# A minibinder against a Flavobacterium fasciclin domain

The target is a fasciclin domain-containing protein from an unclassified Flavobacterium.

Target sequence, possibly a single domain of the protein: MKPTYSFFATVCLSLFLATTTYAQKQNVLAGAAADQNTSEFAAKAREAGLAHLLSGKGSFTIFAPTNSHFNAGSAKGDALRSMVSYYIVPGKIDSAVLARDIEDGSGRAIYTSLEGGKLWAMKEGNRFVIKDEKGNTVTIKEADHYMSNGVIHQLDGVALQQ

Starting minibinder sequence: SKEDIYERFEPVIDRIKEFDPENAEFYQGILDYFRFLVDKGNPKAMLVTQQFLMQVLKDDGDTEENRRAIAETAEAAREAAEYI

Predicted structure:
């Protein structure tokens, strides 16, 4: 019997892969910033002063608008914070949780955003739809972008309004 | 007044920071969030912030610091309800 280089290489590779995988998981704000589709939203969330909150304890869900449909305009201070925080819900609400909550709510789930306003989730065929307080509806285009402290769902369509 | 509302919640956060100083930036974020809700005129700013903080701490895990922070937050919520 002899120890082989294959055994030591496997152990070292496993440790390297585990370390690399662990180091790649970012929080929800960093994940949104790193994605070319949501980088504008993430930049405005940082400008609004949300970084400490979104990098701390607990978990969050971001219903992230794409850059092509997100325009903060000249909004600053509290107006910017209101605009950005409406897209964020406390808790890890992945697609499985969305589906369960919609079923339990007889076809719709209700969430309170960090802004304090409501968002409604529904199913449209095999897709999830988010409705805002102005009655706009937006489809979740890419769901379940898992991050270290939650999940990002990328939206397709108009900006959410409270 | 806004100053009275701030004075009710800020000491709670300050006490939590004393026994959980490694998370002081997070707790400052909670205080900033509270002030944001007050400044936009949310009449339930205290209740909303306290419920949010307690949910986050429960989701974070069962640690001595989290249990103490939940207890501090719940005590402040009961005191606020008594003044209504």
């Amino acid at each position: 019997m002899k120890p082989t280089y294959s055994f030591f290489a496997t152990v070292c590779l496993s440790l390297f892969l585990a370390t690399t995988t662990y180091a790649q998981k970012q929080n929800v704000l960093a994940g949104a910033a790193a994605d070319q589709n949501t980088s504008e939203f993430a930049a405005k969330a940082r400008e609004a002063g949300l970084a400490h909150l979104l990098s701390g304890k607990g978990s969050f869900t971001i219903f992230a608008p794409t850059n092509s449909h997100f325009n903060a305009g000249s909004a600053k201070g509290d107006a910017l914070r209101s605009m950005v925080s409406y897209y964020i819900v406390p808790g890890k609400i992945d697609s499985a949780v969305l589906a369960r909550d919609i079923e339990d709510g007889s076809g719709r789930a209700i969430y309170t955003s960090l802004e304090g306003g409501k968002l409604w989730a529904m199913k449209e065929g095999n897709r999830f739809v988010i409705k805002d307080e102005k009655g706009n509806t937006v489809t979740i285009k890419e769901a379940d972008h898992y991050m270290s402290n939650g999940v990002i769902h990328q939206l397709d369509g108009v900006a959410l309004q409270q | 007044s806004k100053e009275d509302i701030y004075e009710r919640f800020e000491p709670v956060i300050d006490r939590i920071k004393e026994f959980d100083p490694e998370n002081a930036e997070f707790y400052q974020g909670i205080l900033d969030y509270f002030r944001f809700l007050v400044d936009k005129g949310n009449p339930k700013a205290m209740l909303v912030t306290q419920q949010f903080l307690m949910q986050v701490l429960k989701d974070d895990g069962d640690t001595e610091e989290n249990r103490r922070a939940i207890a501090e937050t719940a005590e402040a919520a009961r005191e606020a309800a008594e003044y209504i």

All structures and effects on binding described here are computed predictions, and none has been measured at the bench.

## Aromatic residues of helix 2

Step 1 mutates binder phenylalanine 26 to isoleucine, and the result is inferior by the score to the starting design. Phe26 lies against target Gly56 and Lys57, whereas the variant cannot be placed on the target with confidence. A flat ring probably covers the exposed backbone around a glycine better than a short, branched side chain does. The starting design remains the parent sequence, the best so far and the one on which the next mutation is made.

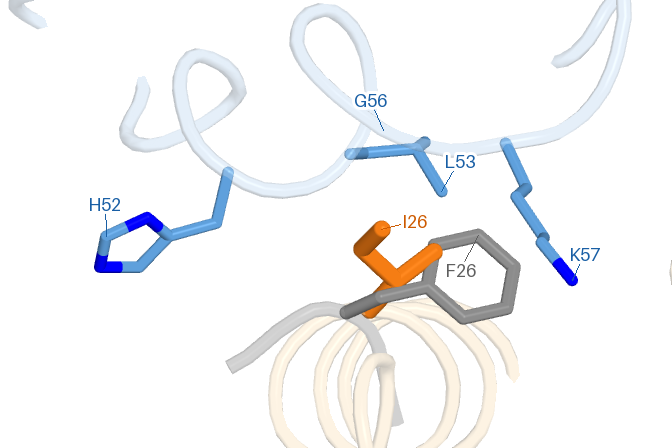
Phenylalanine 26 to isoleucine, with the old side chain in gray, the new one in orange, and target His52, Leu53, Gly56 and Lys57 in blue. Only one of the repeated predictions is pictured each time, with dashes for its possible hydrogen bonds; the description keeps to bonds found in a majority of the models.

Step 2, binder phenylalanine 36 to leucine, scores about level with the parent sequence. The ring rests on target Arg81 and Ser82, and leucine keeps only the Arg81 contact. Elsewhere, binder Lys40 and Val48 reach target Asp78 and Gly116 respectively, while some contacts with target Lys57 drop away. A smaller hydrophobic residue seems adequate here, but the mutation is not kept.

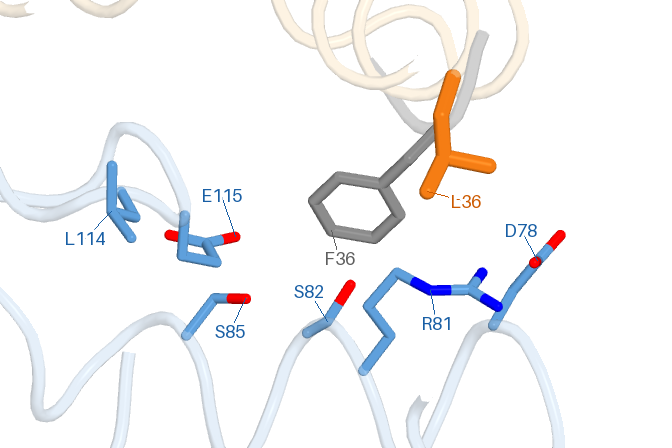
Phenylalanine 36 to leucine, with target residues including Asp78, Arg81 and Ser82.

Step 3 changes binder tyrosine 33 to lysine and is far inferior by the score. Tyr33 nestles against target Leu53 and Leu114 and hydrogen bonds to the Leu114 backbone. With lysine, no reliable arrangement of the complex emerges. The likely cause is that a flexible, charged chain replaces a broad ring beside two nonpolar leucines. Tyr33 stays.

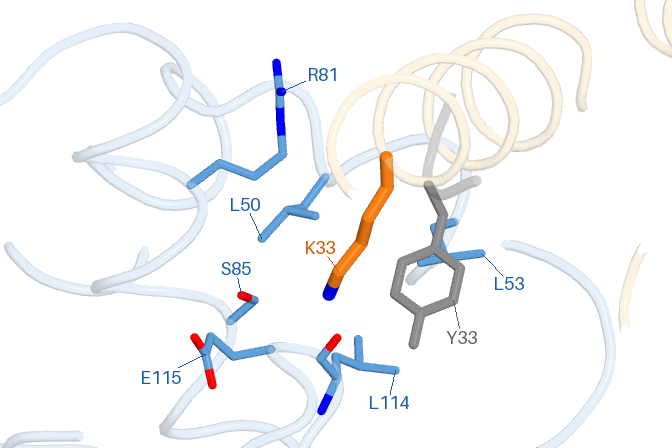
Tyrosine 33 to lysine, overlaid on the earlier design's pose, with target residues including Leu50, Leu53, Ser85 and Leu114.

## Around target His52 and Leu53

Step 4 takes binder glycine 29 to alanine, which is far superior by the score. Gly29, in helix 2, only grazes target Leu53, while alanine sits against both His52 and Leu53. The added methyl group appears to fill a small gap between the surfaces. Alanine also favors a helix more than glycine does, which may contribute. This variant becomes the parent sequence.

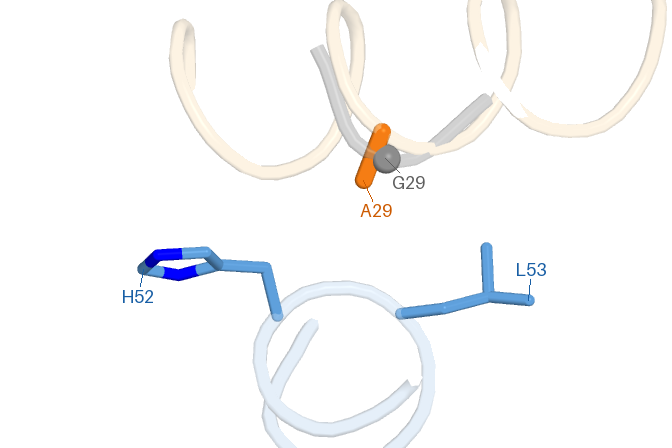
Glycine 29 to alanine, beside target His52 and Leu53.

In step 5, binder glutamate 25 to alanine leaves the score essentially unchanged. In this parent sequence, Glu25 on helix 2 makes only marginal contact with target His52, and alanine has no consistent partner on the target. There seems to be little to lose by trimming the side chain at this stage. Glu25 is retained.

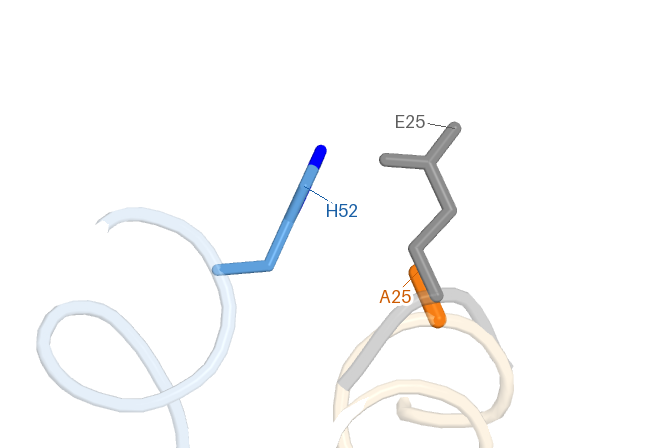
Glutamate 25 to alanine, near target His52.

## Helix 1 and the residues around target Lys57

Step 6 mutates binder isoleucine 16 to threonine and comes out on a par with the parent sequence. Neither residue makes lasting contact with the target from this helix 1 position. Farther away, binder Gln55 meets target Pro90 and Gly91, and binder Asp59 meets target Gly58, but binder Asp60 loses its salt bridge to target Lys57. These shifts may offset each other, and the mutation is dropped.

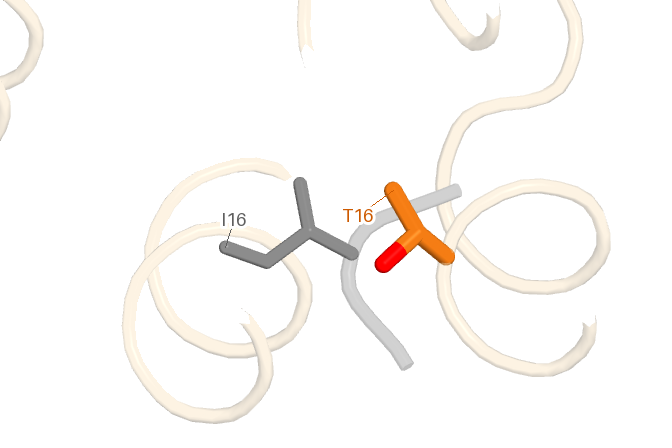
Isoleucine 16 to threonine, with no target residue near enough to be drawn.

Step 7, binder tyrosine 27 to glutamate, is far inferior by the score. Tyr27 hydrogen bonds to target Lys57 from helix 2. An acid might seem a natural partner for that lysine, yet glutamate makes no stable target contact, and binder Asn23 also loses touch with Lys57. New packing by binder Asp20, Gln55 and Val56 does not compensate. Glutamate may lack tyrosine's reach, or it may crowd negative charge near binder Asp20 and Asp60. The parent sequence keeps Tyr27.

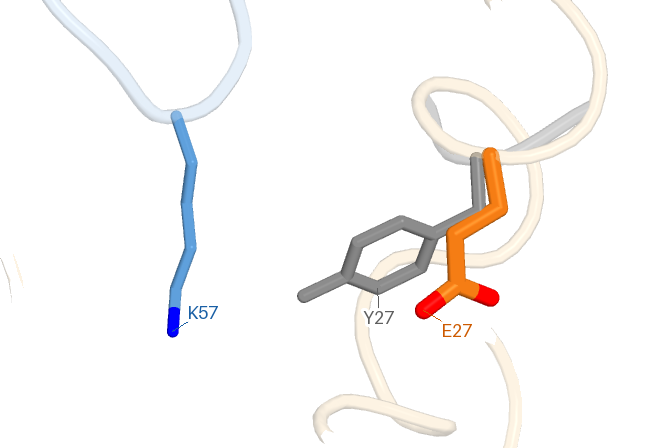
Tyrosine 27 to glutamate, with target Lys57.

Step 8 changes binder aspartate 20 to glutamate, with no appreciable effect on the score. Either acid forms a salt bridge with target Lys57, and the variant adds packing between binder Tyr27 and that lysine. The loop carrying position 20 presumably absorbs the extra methylene while preserving the charge pair. Asp20 remains.

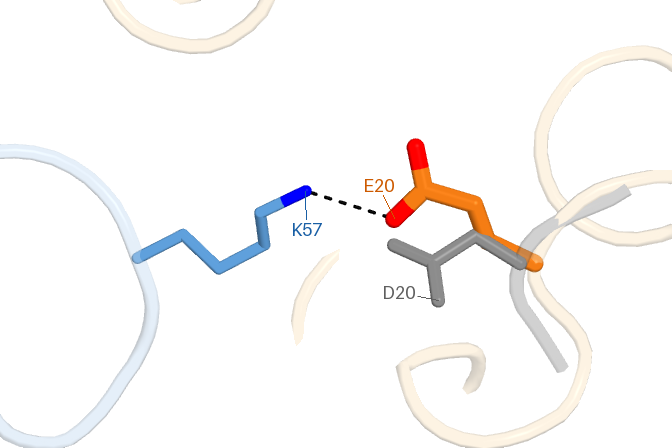
Aspartate 20 to glutamate, with target Lys57.

In step 9, binder aspartate 60 to serine proves inferior by the score. Asp60, on helix 3, both lies against target Lys57 and forms a salt bridge with it. Serine still touches the lysine and hydrogen bonds to the backbone of target Gly58, while binder Val56 and Asp59 gain contacts with target Gly58 and Ser59. These additions seem to be worth less than the lost charge pair, and Asp60 stays.

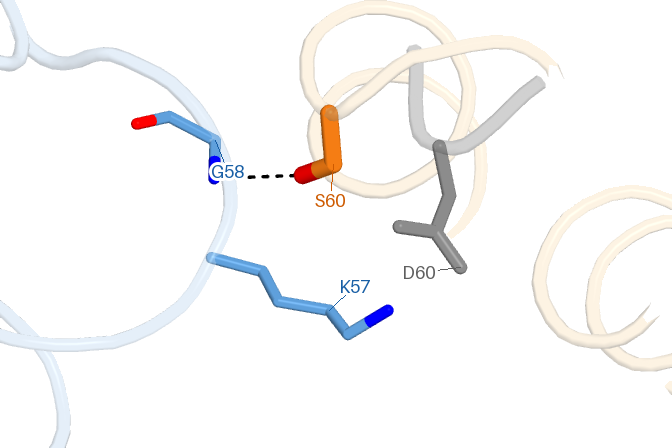
Aspartate 60 to serine, beside target Lys57 and Gly58.

## The target's Asp78 helix and Lys57 loop

Step 10 mutates binder lysine 40 to asparagine and is superior by the score. In the parent sequence, Lys40 on helix 2 merely brushes target Ser82. Asparagine settles against target Asp78 and hydrogen bonds to it, although binder Phe52 loses contact with target Leu53. A short amide may be easier to hold in place than a long lysine, and it removes a positive charge from the vicinity of target Arg81. Asn40 joins Ala29 in the parent sequence.

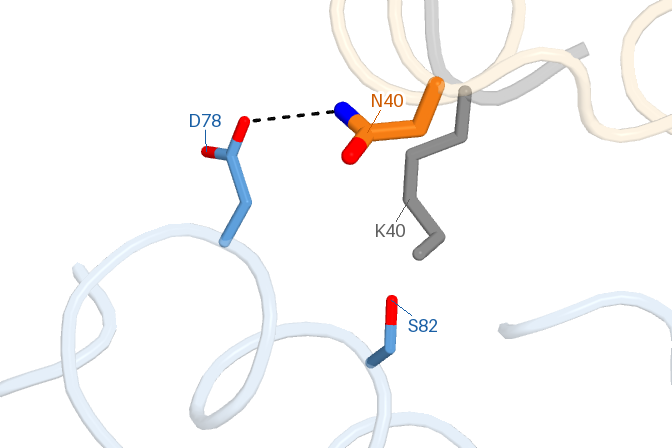
Lysine 40 to asparagine, with target Asp78 and Ser82.

Step 11, binder aspartate 59 to leucine, gives a design that is inferior by the score. Asp59 on helix 3 has no regular target contact, and leucine just skims target Gly58 and Ser59. Binder Phe52 does regain target Leu53. One plausible reading is that the new leucine is left mostly in water, where aspartate is better suited. The mutation is discarded.

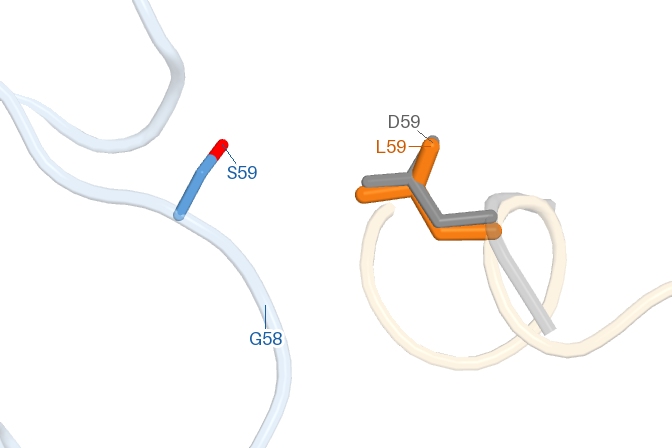
Aspartate 59 to leucine, near target Gly58 and Ser59.

Step 12 takes binder phenylalanine 36 to tyrosine and roughly ties with the parent sequence. Phe36 now lies against target Asp78, Arg81 and Ser82. Tyrosine keeps the packing with Asp78 and Arg81 and hydrogen bonds to the backbone of Asp78 and Ser82. Those bonds may only repay the cost of taking the hydroxyl out of water. As with leucine earlier, the Arg81 contact survives and the score holds. Phe36 is kept.

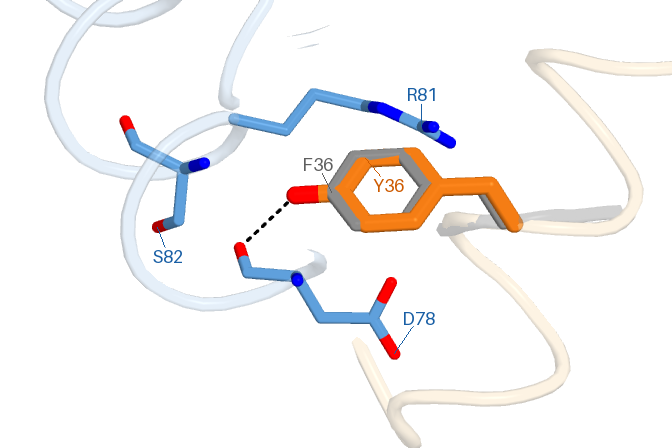
Phenylalanine 36 to tyrosine, with target Asp78, Arg81 and Ser82.

In step 13, binder asparagine 23 to phenylalanine is inferior by the score. Asn23 sits in a loop and rests against target Lys57, which the larger ring hardly contacts. The polar surroundings of this lysine probably suit a compact amide better than a bulky hydrophobic group. Asn23 stays.

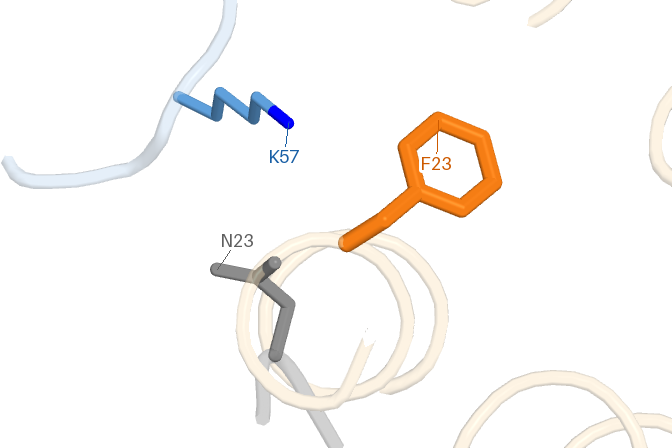
Asparagine 23 to phenylalanine, near target Lys57.

## Helix 4 and the His52 side of the interface

Step 14 changes binder alanine 76 to leucine, and the variant is far superior by the score. Neither side chain engages the target from this helix 4 position, so direct contacts do not explain the result. On helix 3, however, binder Ala45 now meets target Glu115, and binder Val48 meets target Pro90 and Thr112. Leucine may fill space within the binder and adjust how helix 3 is presented. Leu76 is carried into the parent sequence.

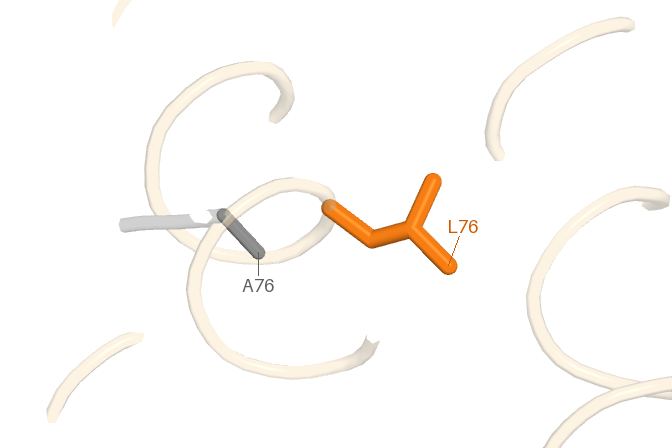
Alanine 76 to leucine, with no target residue close enough to appear.

Step 15, binder glutamate 25 to leucine, is far inferior by the score. In this parent sequence Glu25 lies against target His52 and hydrogen bonds to it, whereas leucine makes only a glancing contact. The new contacts of binder Ala45 and Val48 disappear. Binder Lys44 gains a hydrogen bond to the backbone of target Gly116 but comes close to the like charge of target Lys118. Alanine is tolerated here in step 5, where Glu25 is scarcely engaged, so the cost may reflect the hydrogen bond formed since then, or a shift of the binder caused by leucine. Glu25 stays.

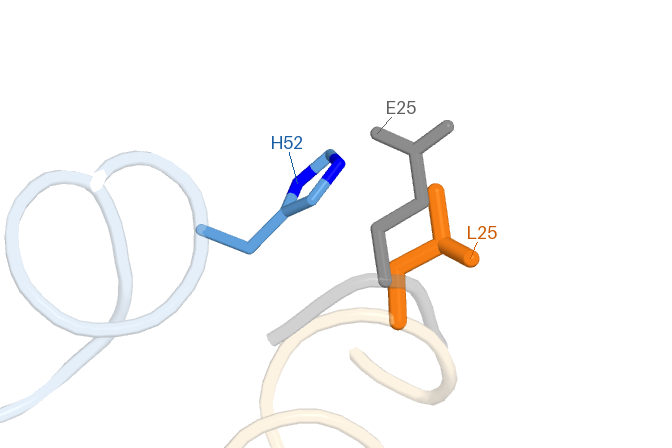
Glutamate 25 to leucine, next to target His52.

## The whole interface

The best design comes from step 14 and carries glycine 29 to alanine, lysine 40 to asparagine and alanine 76 to leucine. It is far superior to the starting design by the score, and its interface is predicted with confidence.

Final sequence: SKEDIYERFEPVIDRIKEFDPENAEFYQAILDYFRFLVDNGNPKAMLVTQQFLMQVLKDDGDTEENRRAIAETAELAREAAEYI

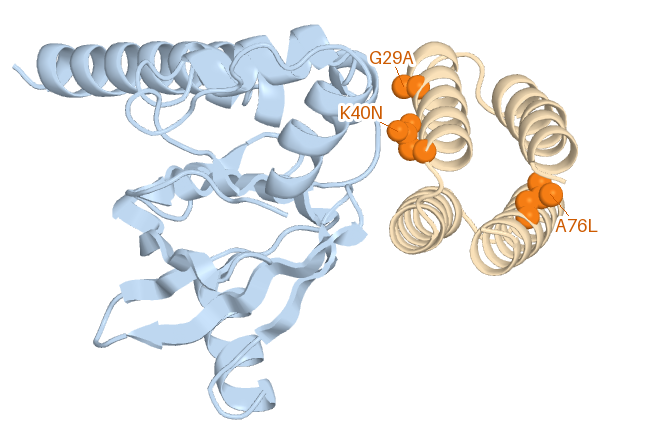
The final complex, with the target in pale blue, the binder in pale orange, and the side chains that differ from the start as orange spheres.

The predictions favor a closely fitted hydrophobic face on binder helix 2, centered on target Leu53. That means aromatic rings at binder Phe26 and Tyr33, with Ala29 and Ile30 between them. Polar residues flank this face, with binder Glu25 hydrogen bonding to target His52 and binder Asn40 to target Asp78. Binder position 36 accepts phenylalanine, leucine or tyrosine.

Target Lys57 is the other focus. The modelled complexes favor acids at binder positions 20 and 60, with either aspartate or glutamate at 20, together with the compact Asn23 and the hydrogen bond from Tyr27. On helix 3, binder Val48 and Phe52 cover the patch around target Pro90, though neither is tested by mutation. Leucine is preferred to alanine at binder position 76, possibly as support from within.

The changes to avoid, by these predictions, are replacing binder Tyr27 or Tyr33 with a charged residue, giving up the ring at 26 or the charge at 60, and putting large hydrophobic side chains at 23, 25 or 59, where they find little target surface to cover.